The target is rubrerythrin, a non-heme iron protein associated with oxidative stress defense.

Target sequence: MDLDGYTLEGLLLTAIRSEMDARVVYSTLADRVENALLSNRLTFLAAEEERHQAFLESEYRRRFGGRDPEPPDDSPVPLPEIEIPGEDFVLSEILTQAMEAEMAARDFYLSLAGRFEDAPETRTMLLHFARMEMGHYHLLEAERASIETFEEYDIDWGMMHVGP

The starting binder is a helical minibinder of 87 residues: NELEEKYEKFIEDIEKLLEKIKKVKKKHKKGKDEKSKKEFIKLVNELHRKLNSFFQYLIESGDRDLLLKFFDFEYDVMKELKKIMKQ

A model of the two together, with the target as the first chain:
């Protein structure tokens, strides 16, 4: 991902906005899914995004005179968005959108880390974020595969529930 | 370390469970009986419970590197389960 055309401030605000949006989506899904085990996984993801947001906000304040970040509604960097689910959502489609967003976030953090050669601790943490986003991608991929598997064989096998 | 030893034991337990699931699926394909169908469902439910229990254990441990390995392993488990169900 080529980030050379963007200011560091713009990149940090983009990252903060992306983490805020992801947290809201995961929290909303966690409240709406009936499967308790999936709900727990989505709650974990929301907590992870909140941790990423807090780190990025702290980095922003450190670099820009203690100002609180105010991410704009229109991101300076075009990243994939996850739509907040309405009442009639298709879970597998939202998980697909989330997987695309996690992969883009991973690529974004890898590139952003290259802008922090002067701050090795920050650079190391951004590389860790990229690894965690890939882990989140695989978590979502496993959950989507589980849903597709149960839907395909539910009538013949009666595998409708895994949770409590 | 103790956590990594528990993780290796967990992997072994899951792999053994997958082999059991595979055998029961093969038996059901041949006989198409309700008993083997119920056993298959029971074993798949056990697989999910073991995965989720260990997930919670890893979250409580705080070991992020092992959690990443667990996500990779879980995806591999789900791929294998999908293959078994299609046989």
């Amino acid at each position: 991902m080529d980030l050379d055309g963007y200011t560091l401030e713009g990149l940090l605000l983009t990252a903060i906005r992306s983490e805020m949006d992801a947290r809201v989506v995961y929290s909303t899904l966690a409240d709406r899914v009936e499967n308790a085990l999936l709900s727990n996984r989505l709650t974990f993801l929301a907590a992870e995004e909140e941790r990423h947001q807090a780190f990025l906000e702290s980095e922003y304040r450190r670099r820009f005179g203690g100002r609180d970040p105010e991410p704009p509604d229109d991101s300076p960097v075009p990243l994939p968005e996850i739509e907040i689910p309405g009442e009639d959502f298709v879970l597998s489609e939202i998980l697909t959108q989330a997987m695309e967003a996690e992969m883009a976030a991973r690529d974004f953090y890898l590139s952003l880390a290259g802008r922090f050669e002067d701050a090795p601790e920050t650079r190391t943490m951004l590389l860790h974020f990229a690894r965690m986003e890939m882990g989140h991608y695989h978590l979502l991929e496993a959950e989507r595969a589980s849903i597709e598997t149960f839907e395909e064989y539910d009538i013949d096998w009666g595998m409708m529930h895994v949770g409590p | 370390n103790e956590l990594e030893e528990k993780y290796e034991k967990f992997i072994e337990d899951i792999e053994k469970l997958l082999e059991k699931i595979k055998k029961v699926k093969k038996k059901h394909k041949k006989g198409k009986d309700e008993k083997s169908k119920k056993e298959f469902i029971k074993l798949v439910n056990e697989l999910h419970r073991k995965l989720n229990s260990f997930f919670q254990y890893l979250i409580e441990s705080g070991d992020r590197d092992l959690l990443l390995k667990f996500f990779d392993f879980e995806y591999d488990v789900m791929k294998e389960l999908k293959k078994i169900m299609k046989q």

The site spans target helices around L37–R51 and H128–Y153, plus the loop that follows, and mixes nonpolar side chains with charged ones. Every structure and outcome here is a prediction, as none of these binders has been made or tested. Each variant is built on the working design, the best so far, and compared with it. Swaps are always in the binder, and target residues are marked as such.

Q: What happens with F40M/I59F, both in helix 2?

A: Predicted affinity decreases. F40 lies against target W157, whereas M40 meets target Y153 instead. Position 59 keeps target F44, but L68 loses target R131 and F71 loses target G135. The bulkier F59 may nudge helix 3 out of place, though the swaps cannot be judged separately.

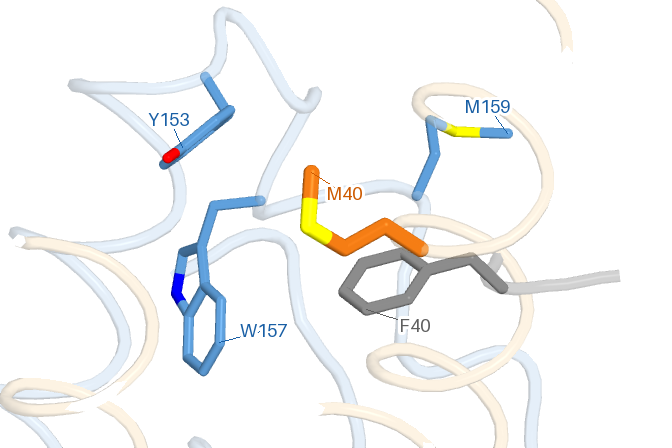
F40M beside target Y153, W157 and M159, with the old side chain gray, the new one orange and target residues blue. In every panel, a dashed line is a polar contact in that particular model; some don't hold up in repeat predictions, and the text doesn't count them.

Q: How does H28V/F55V fare?

A: It is predicted to bind far more weakly, and no reliable pose emerges. H28 in helix 1 ordinarily rests on target W157, and F55 in helix 2 on target R41 and F44. Valine is probably too short to replace a ring at one or both positions.

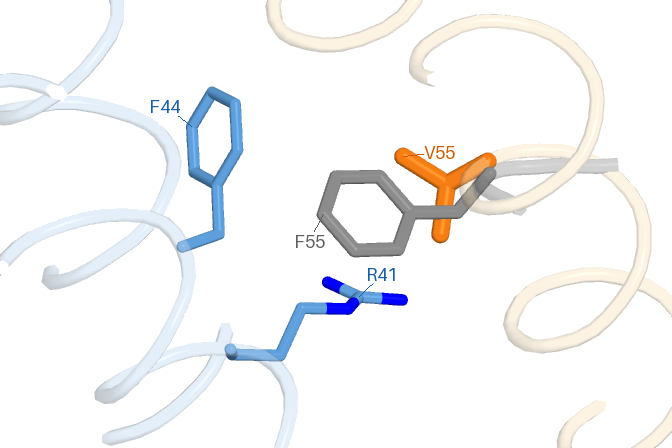
F55V near target R41 and F44, with the variant laid onto the earlier design's pose.

Q: What about H48M in helix 2 with M78I in helix 3?

A: Predicted binding hardly changes. H48 packs against target F150 and V162, while M48 only grazes target S146 and F150. I78 covers target A142 as methionine does, suggesting that either nonpolar shape suits this small residue.

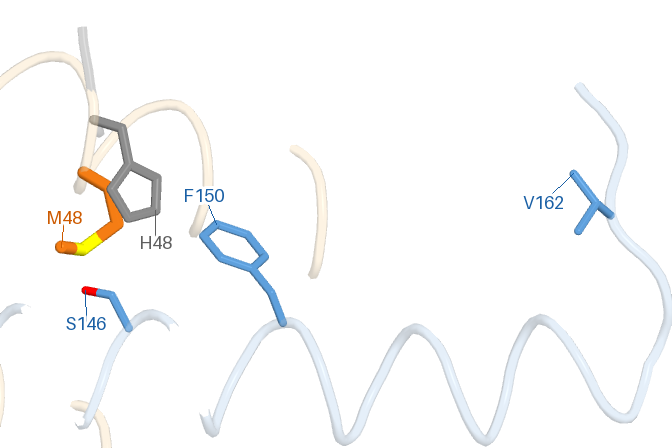
H48M with target S146, F150 and V162.

Q: What does K25S/N52D do?

A: The score is about level. Shortening K25 gives up its contact with target W157. In helix 2, D52 stays against target L37 and turns the hydrogen bond to target R41 into a salt bridge, while H48 also reaches target L37. Gains and losses may cancel, or each may matter little.

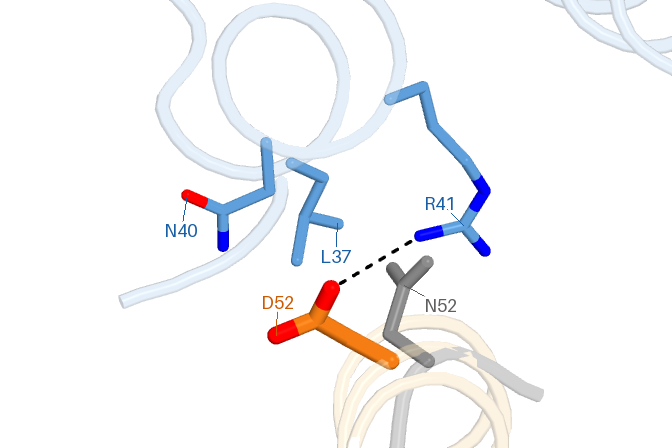
N52D with target L37, N40 and R41.

Q: Next is F55Y/L67W. What is the result?

A: The pair is predicted to destabilize the complex severely, leaving the binder's placement uncertain. F55 and helix 3 residue L67 both bear on target F44. An added hydroxyl and a large indole could overcrowd that shared patch, although either alone might be responsible.

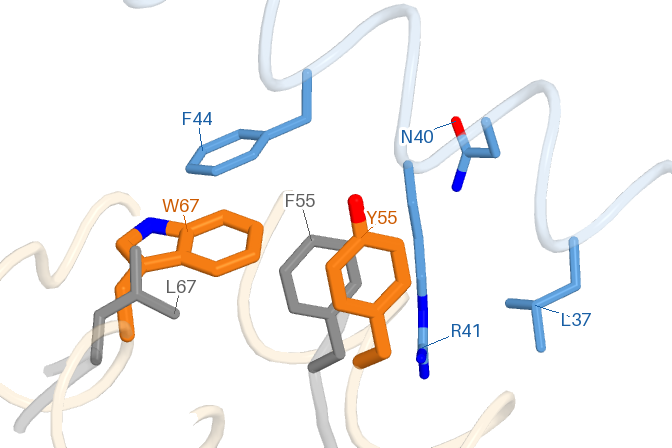
F55Y and L67W with target L37, N40, R41 and F44.

Q: How does K37D/R64L compare?

A: It is inferior by the score. In helix 2, D37 lacks the contact that the long lysine makes with target W157. In helix 3, L64 escapes the like charge of target R51 and meets target M132, but forfeits the salt bridge to target E48. These gains, and a new contact between H48 and target M160, apparently fail to cover the losses.

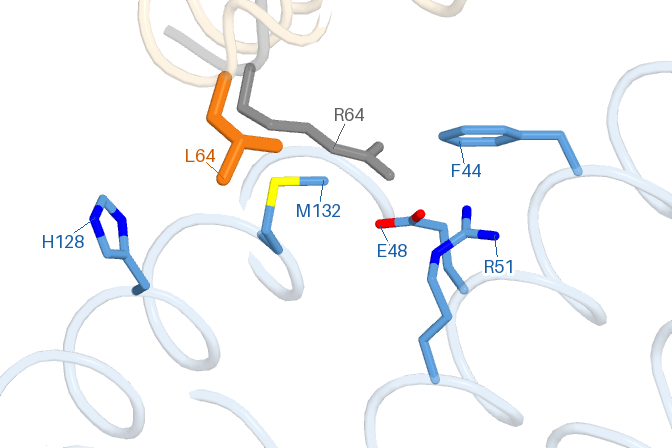
R64L with target F44, E48, R51, H128 and M132.

Q: What follows from K37A/F70S?

A: Predicted affinity falls sharply, with no dependable pose. K37 normally lies on target W157, and F70 in helix 3 only brushes target R41, so the contacts explain little. The previous variant loses the K37 contact at less cost, which hints that F70 supports the binder's own fold.

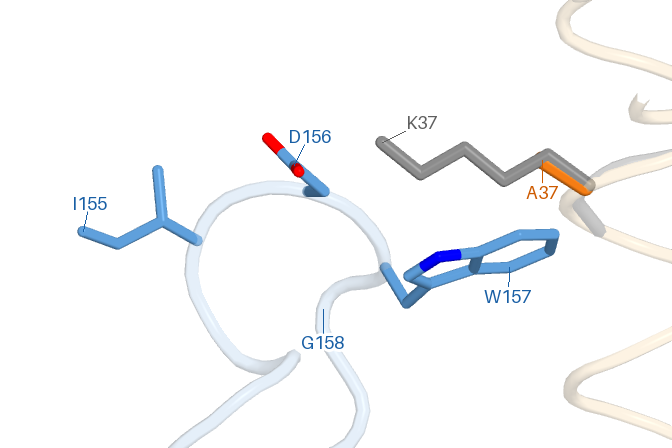
K37A near target I155, D156, W157 and G158, with the variant laid onto the earlier design's pose.

Q: What is the effect of F71L/L81I, both in helix 3?

A: This variant is predicted to bind more tightly and becomes the working design. L71 gives up target F44 but keeps target G135 and L139. I81 reaches target T149, where leucine has no lasting contact. K37 also gains target Y153, and H48 gains target S146 and M160. Glycine lets a partner approach closely, so a smaller residue at 71 may seat the helix better, but the credit belongs to the pair.

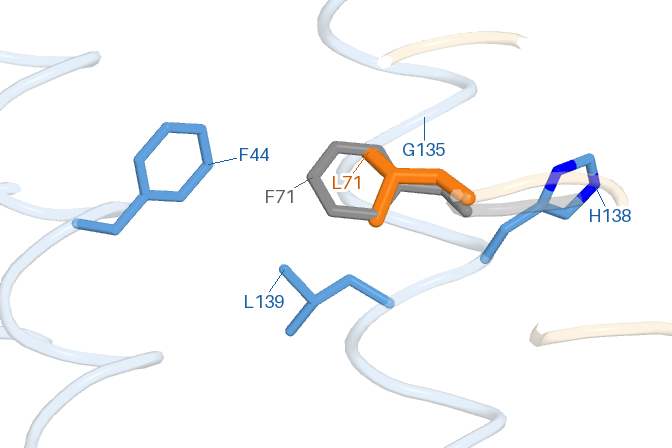
F71L with target F44, G135, H138 and L139.

Q: Where does H48K/I59V lead?

A: Predicted affinity stays much the same, so neither swap is kept. K48 preserves the histidine's hydrogen bond to target S146 and its contact with target F150, but not with target M160. V59 still meets target F44. K82 loses a salt bridge to target E141 and M85 leaves target E152, at little apparent net cost.

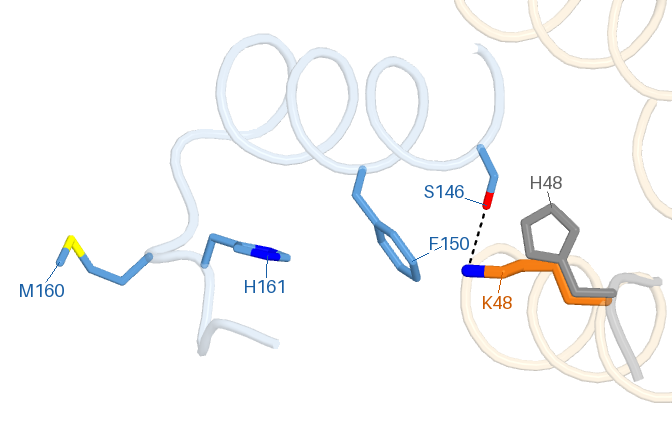
H48K with target S146, F150, M160 and H161.

Q: And Y75L/M85A, both in helix 3?

A: Together they are predicted to improve binding greatly, and both carry forward. L75 keeps the tyrosine's contacts with target H138 and E141 and adds target A142. A85 merely skims target T149 and Y153, where methionine packs against both and target E152. Elsewhere, R64 gains target H128 and M132 and I41 gains target M160, while H48 and E74 shed some packing. Less bulk may let the helix settle more evenly.

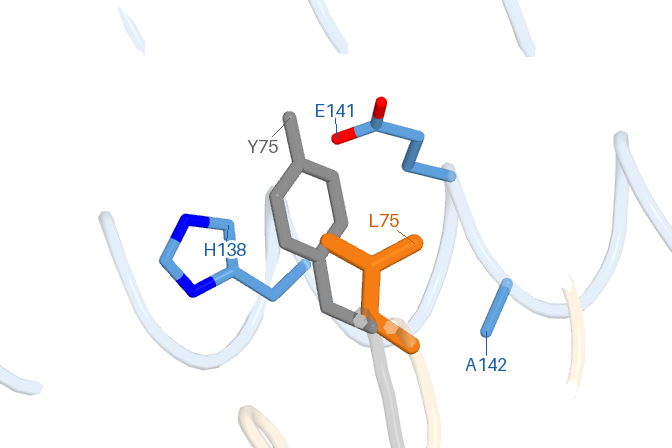
Y75L with target H138, E141 and A142.

Q: What comes of K37Q/F55I?

A: Binding is predicted to be much weaker, and the pose cannot be trusted. K37 has only a glancing contact with target Y153 here, whereas F55 spans target R41, F44 and L139. Valine, tyrosine and isoleucine at 55 all accompany the same collapse. This points to a need for phenylalanine, though each comes with a second swap.

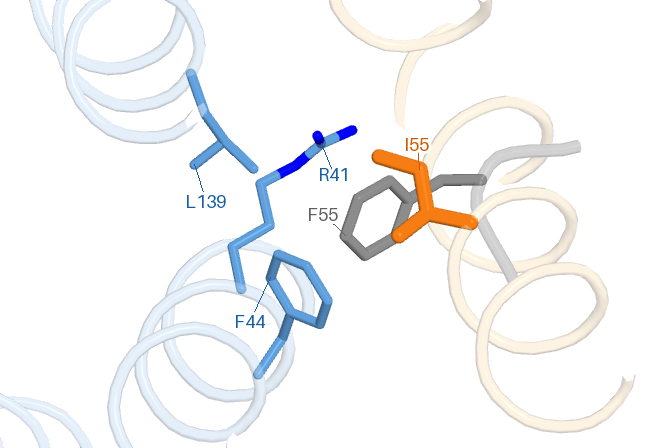
F55I with target R41, F44 and L139.

Q: How does N52D/E74D perform?

A: Predicted affinity drops steeply, and the binder adopts a different pose. In the working design, N52 hydrogen-bonds to target R41 and E74 in helix 3 forms a salt bridge with it. In the variant, both aspartates pair with target R131 instead. N52D is tolerated in an earlier background, so the shorter reach of D74, or the two acids together, is the likelier cause.

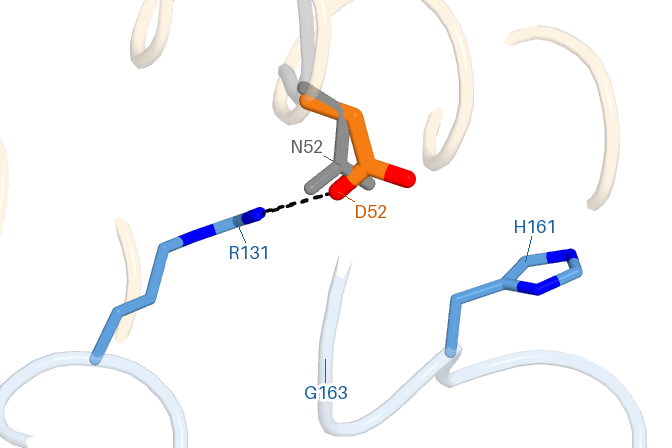
N52D with target R131, H161 and G163, with the old binder laid onto the new pose.

Q: What do the helix 2 swaps I41L/Q56N bring?

A: They are predicted to stabilize the complex and join the working design. I41 contacts target I155 and M160, while L41 nestles among target F150, Y153 and I155. N56 hydrogen-bonds to target N40, which glutamine does not steadily reach. K82 also gains packing on target A145 and a backbone hydrogen bond with target T149. A better nonpolar fit and the pairing of amides could both contribute.

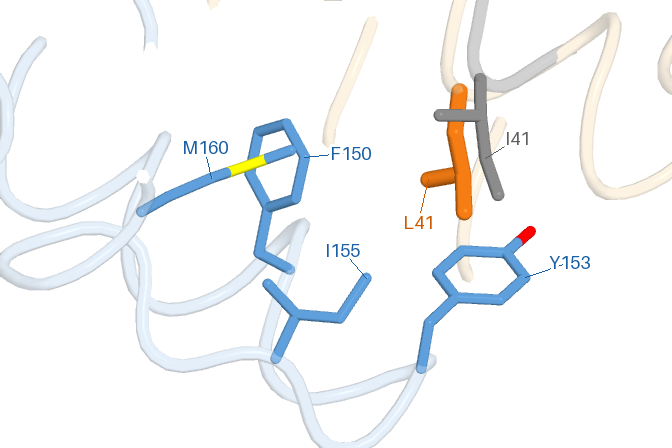
I41L with target F150, Y153, I155 and M160.

Q: What happens with L41S/E74S?

A: The variant is far inferior by the score. Small, polar S41 leaves target F150 and Y153 and scarcely meets target I155 and D156. S74 cannot sustain the salt bridge to target R41. K25, K37 and F40 all lose target Y153, although A85 and K86 pick it up. Both the vacated nonpolar patch and the lost charge pair are plausible causes.

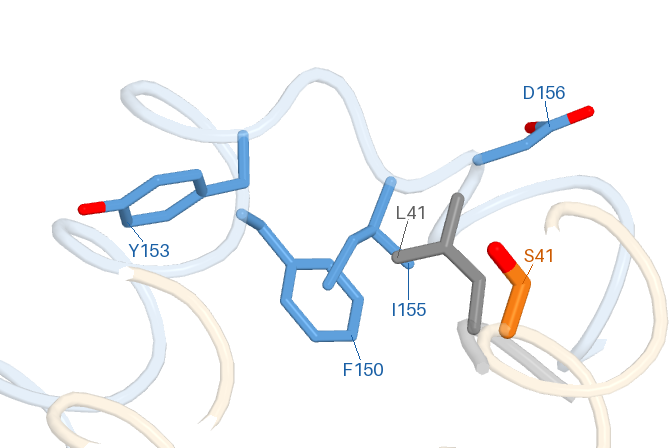
L41S with target F150, Y153, I155 and D156.

Q: How does K25D/A85Y turn out?

A: It is predicted to impair binding. D25 loses the lysine's hydrogen bond to target Y153. Y85 makes more contact than alanine, lying on target E152 and Y153 and hydrogen-bonding to the backbone of the former. Yet K37 loses target Y153, L41 loses target F150, and N52 loses its hydrogen bond to target R41. Bulk at 85 may gain locally while disturbing the wider fit.

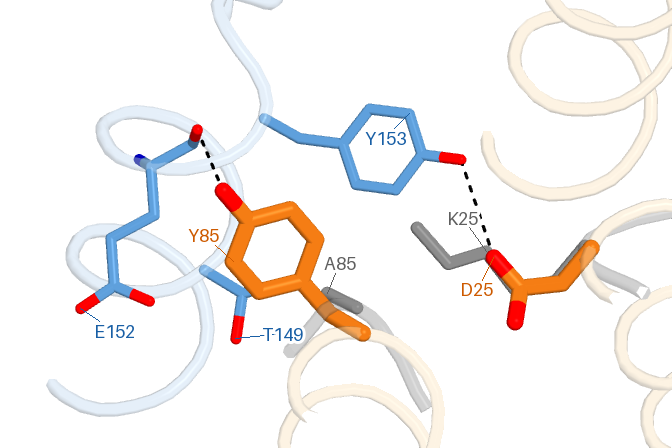
A85Y and K25D with target T149, E152 and Y153.

The best design overall carries I41L/Q56N/F71L/Y75L/L81I/M85A. It is predicted to bind far more tightly than the start, with a confidently modelled interface.

Final sequence: NELEEKYEKFIEDIEKLLEKIKKVKKKHKKGKDEKSKKEFLKLVNELHRKLNSFFNYLIESGDRDLLLKFLDFELDVMKEIKKIAKQ

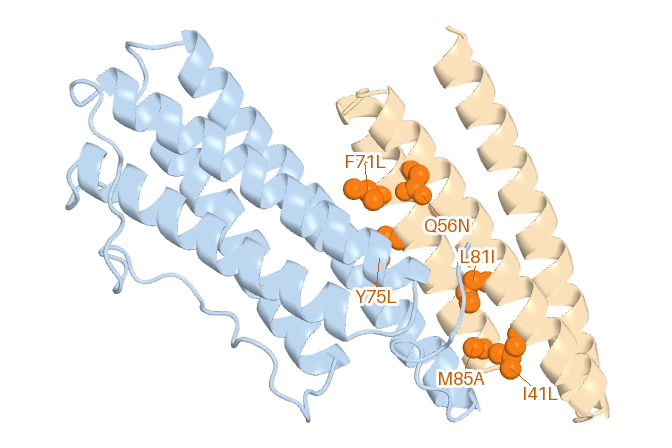
The whole final complex, with the target pale blue, the binder pale orange and side chains that differ from the start as orange spheres.

Since all swaps come in pairs, preferences at single positions remain inferences. The predictions favor a nonpolar core around target F44, formed by binder F55, I59 and L67, with phenylalanine retained at 55. Along helix 3, they favor leucine at 71 and 75 over target G135, L139 and A142, isoleucine at 81 against target T149, and a small residue at 85. Leucine at 41 suits the patch of target F150, Y153 and I155.

Around that core, the favored polar partners are binder N52 and E74 for target R41, N56 for target N40, and R64 for target E48. Positions 48 and 78 appear more forgiving. The predictions argue against crowding target F44, shortening E74, putting serine at 41 or 70, and adding bulk at 85 merely to gain contact.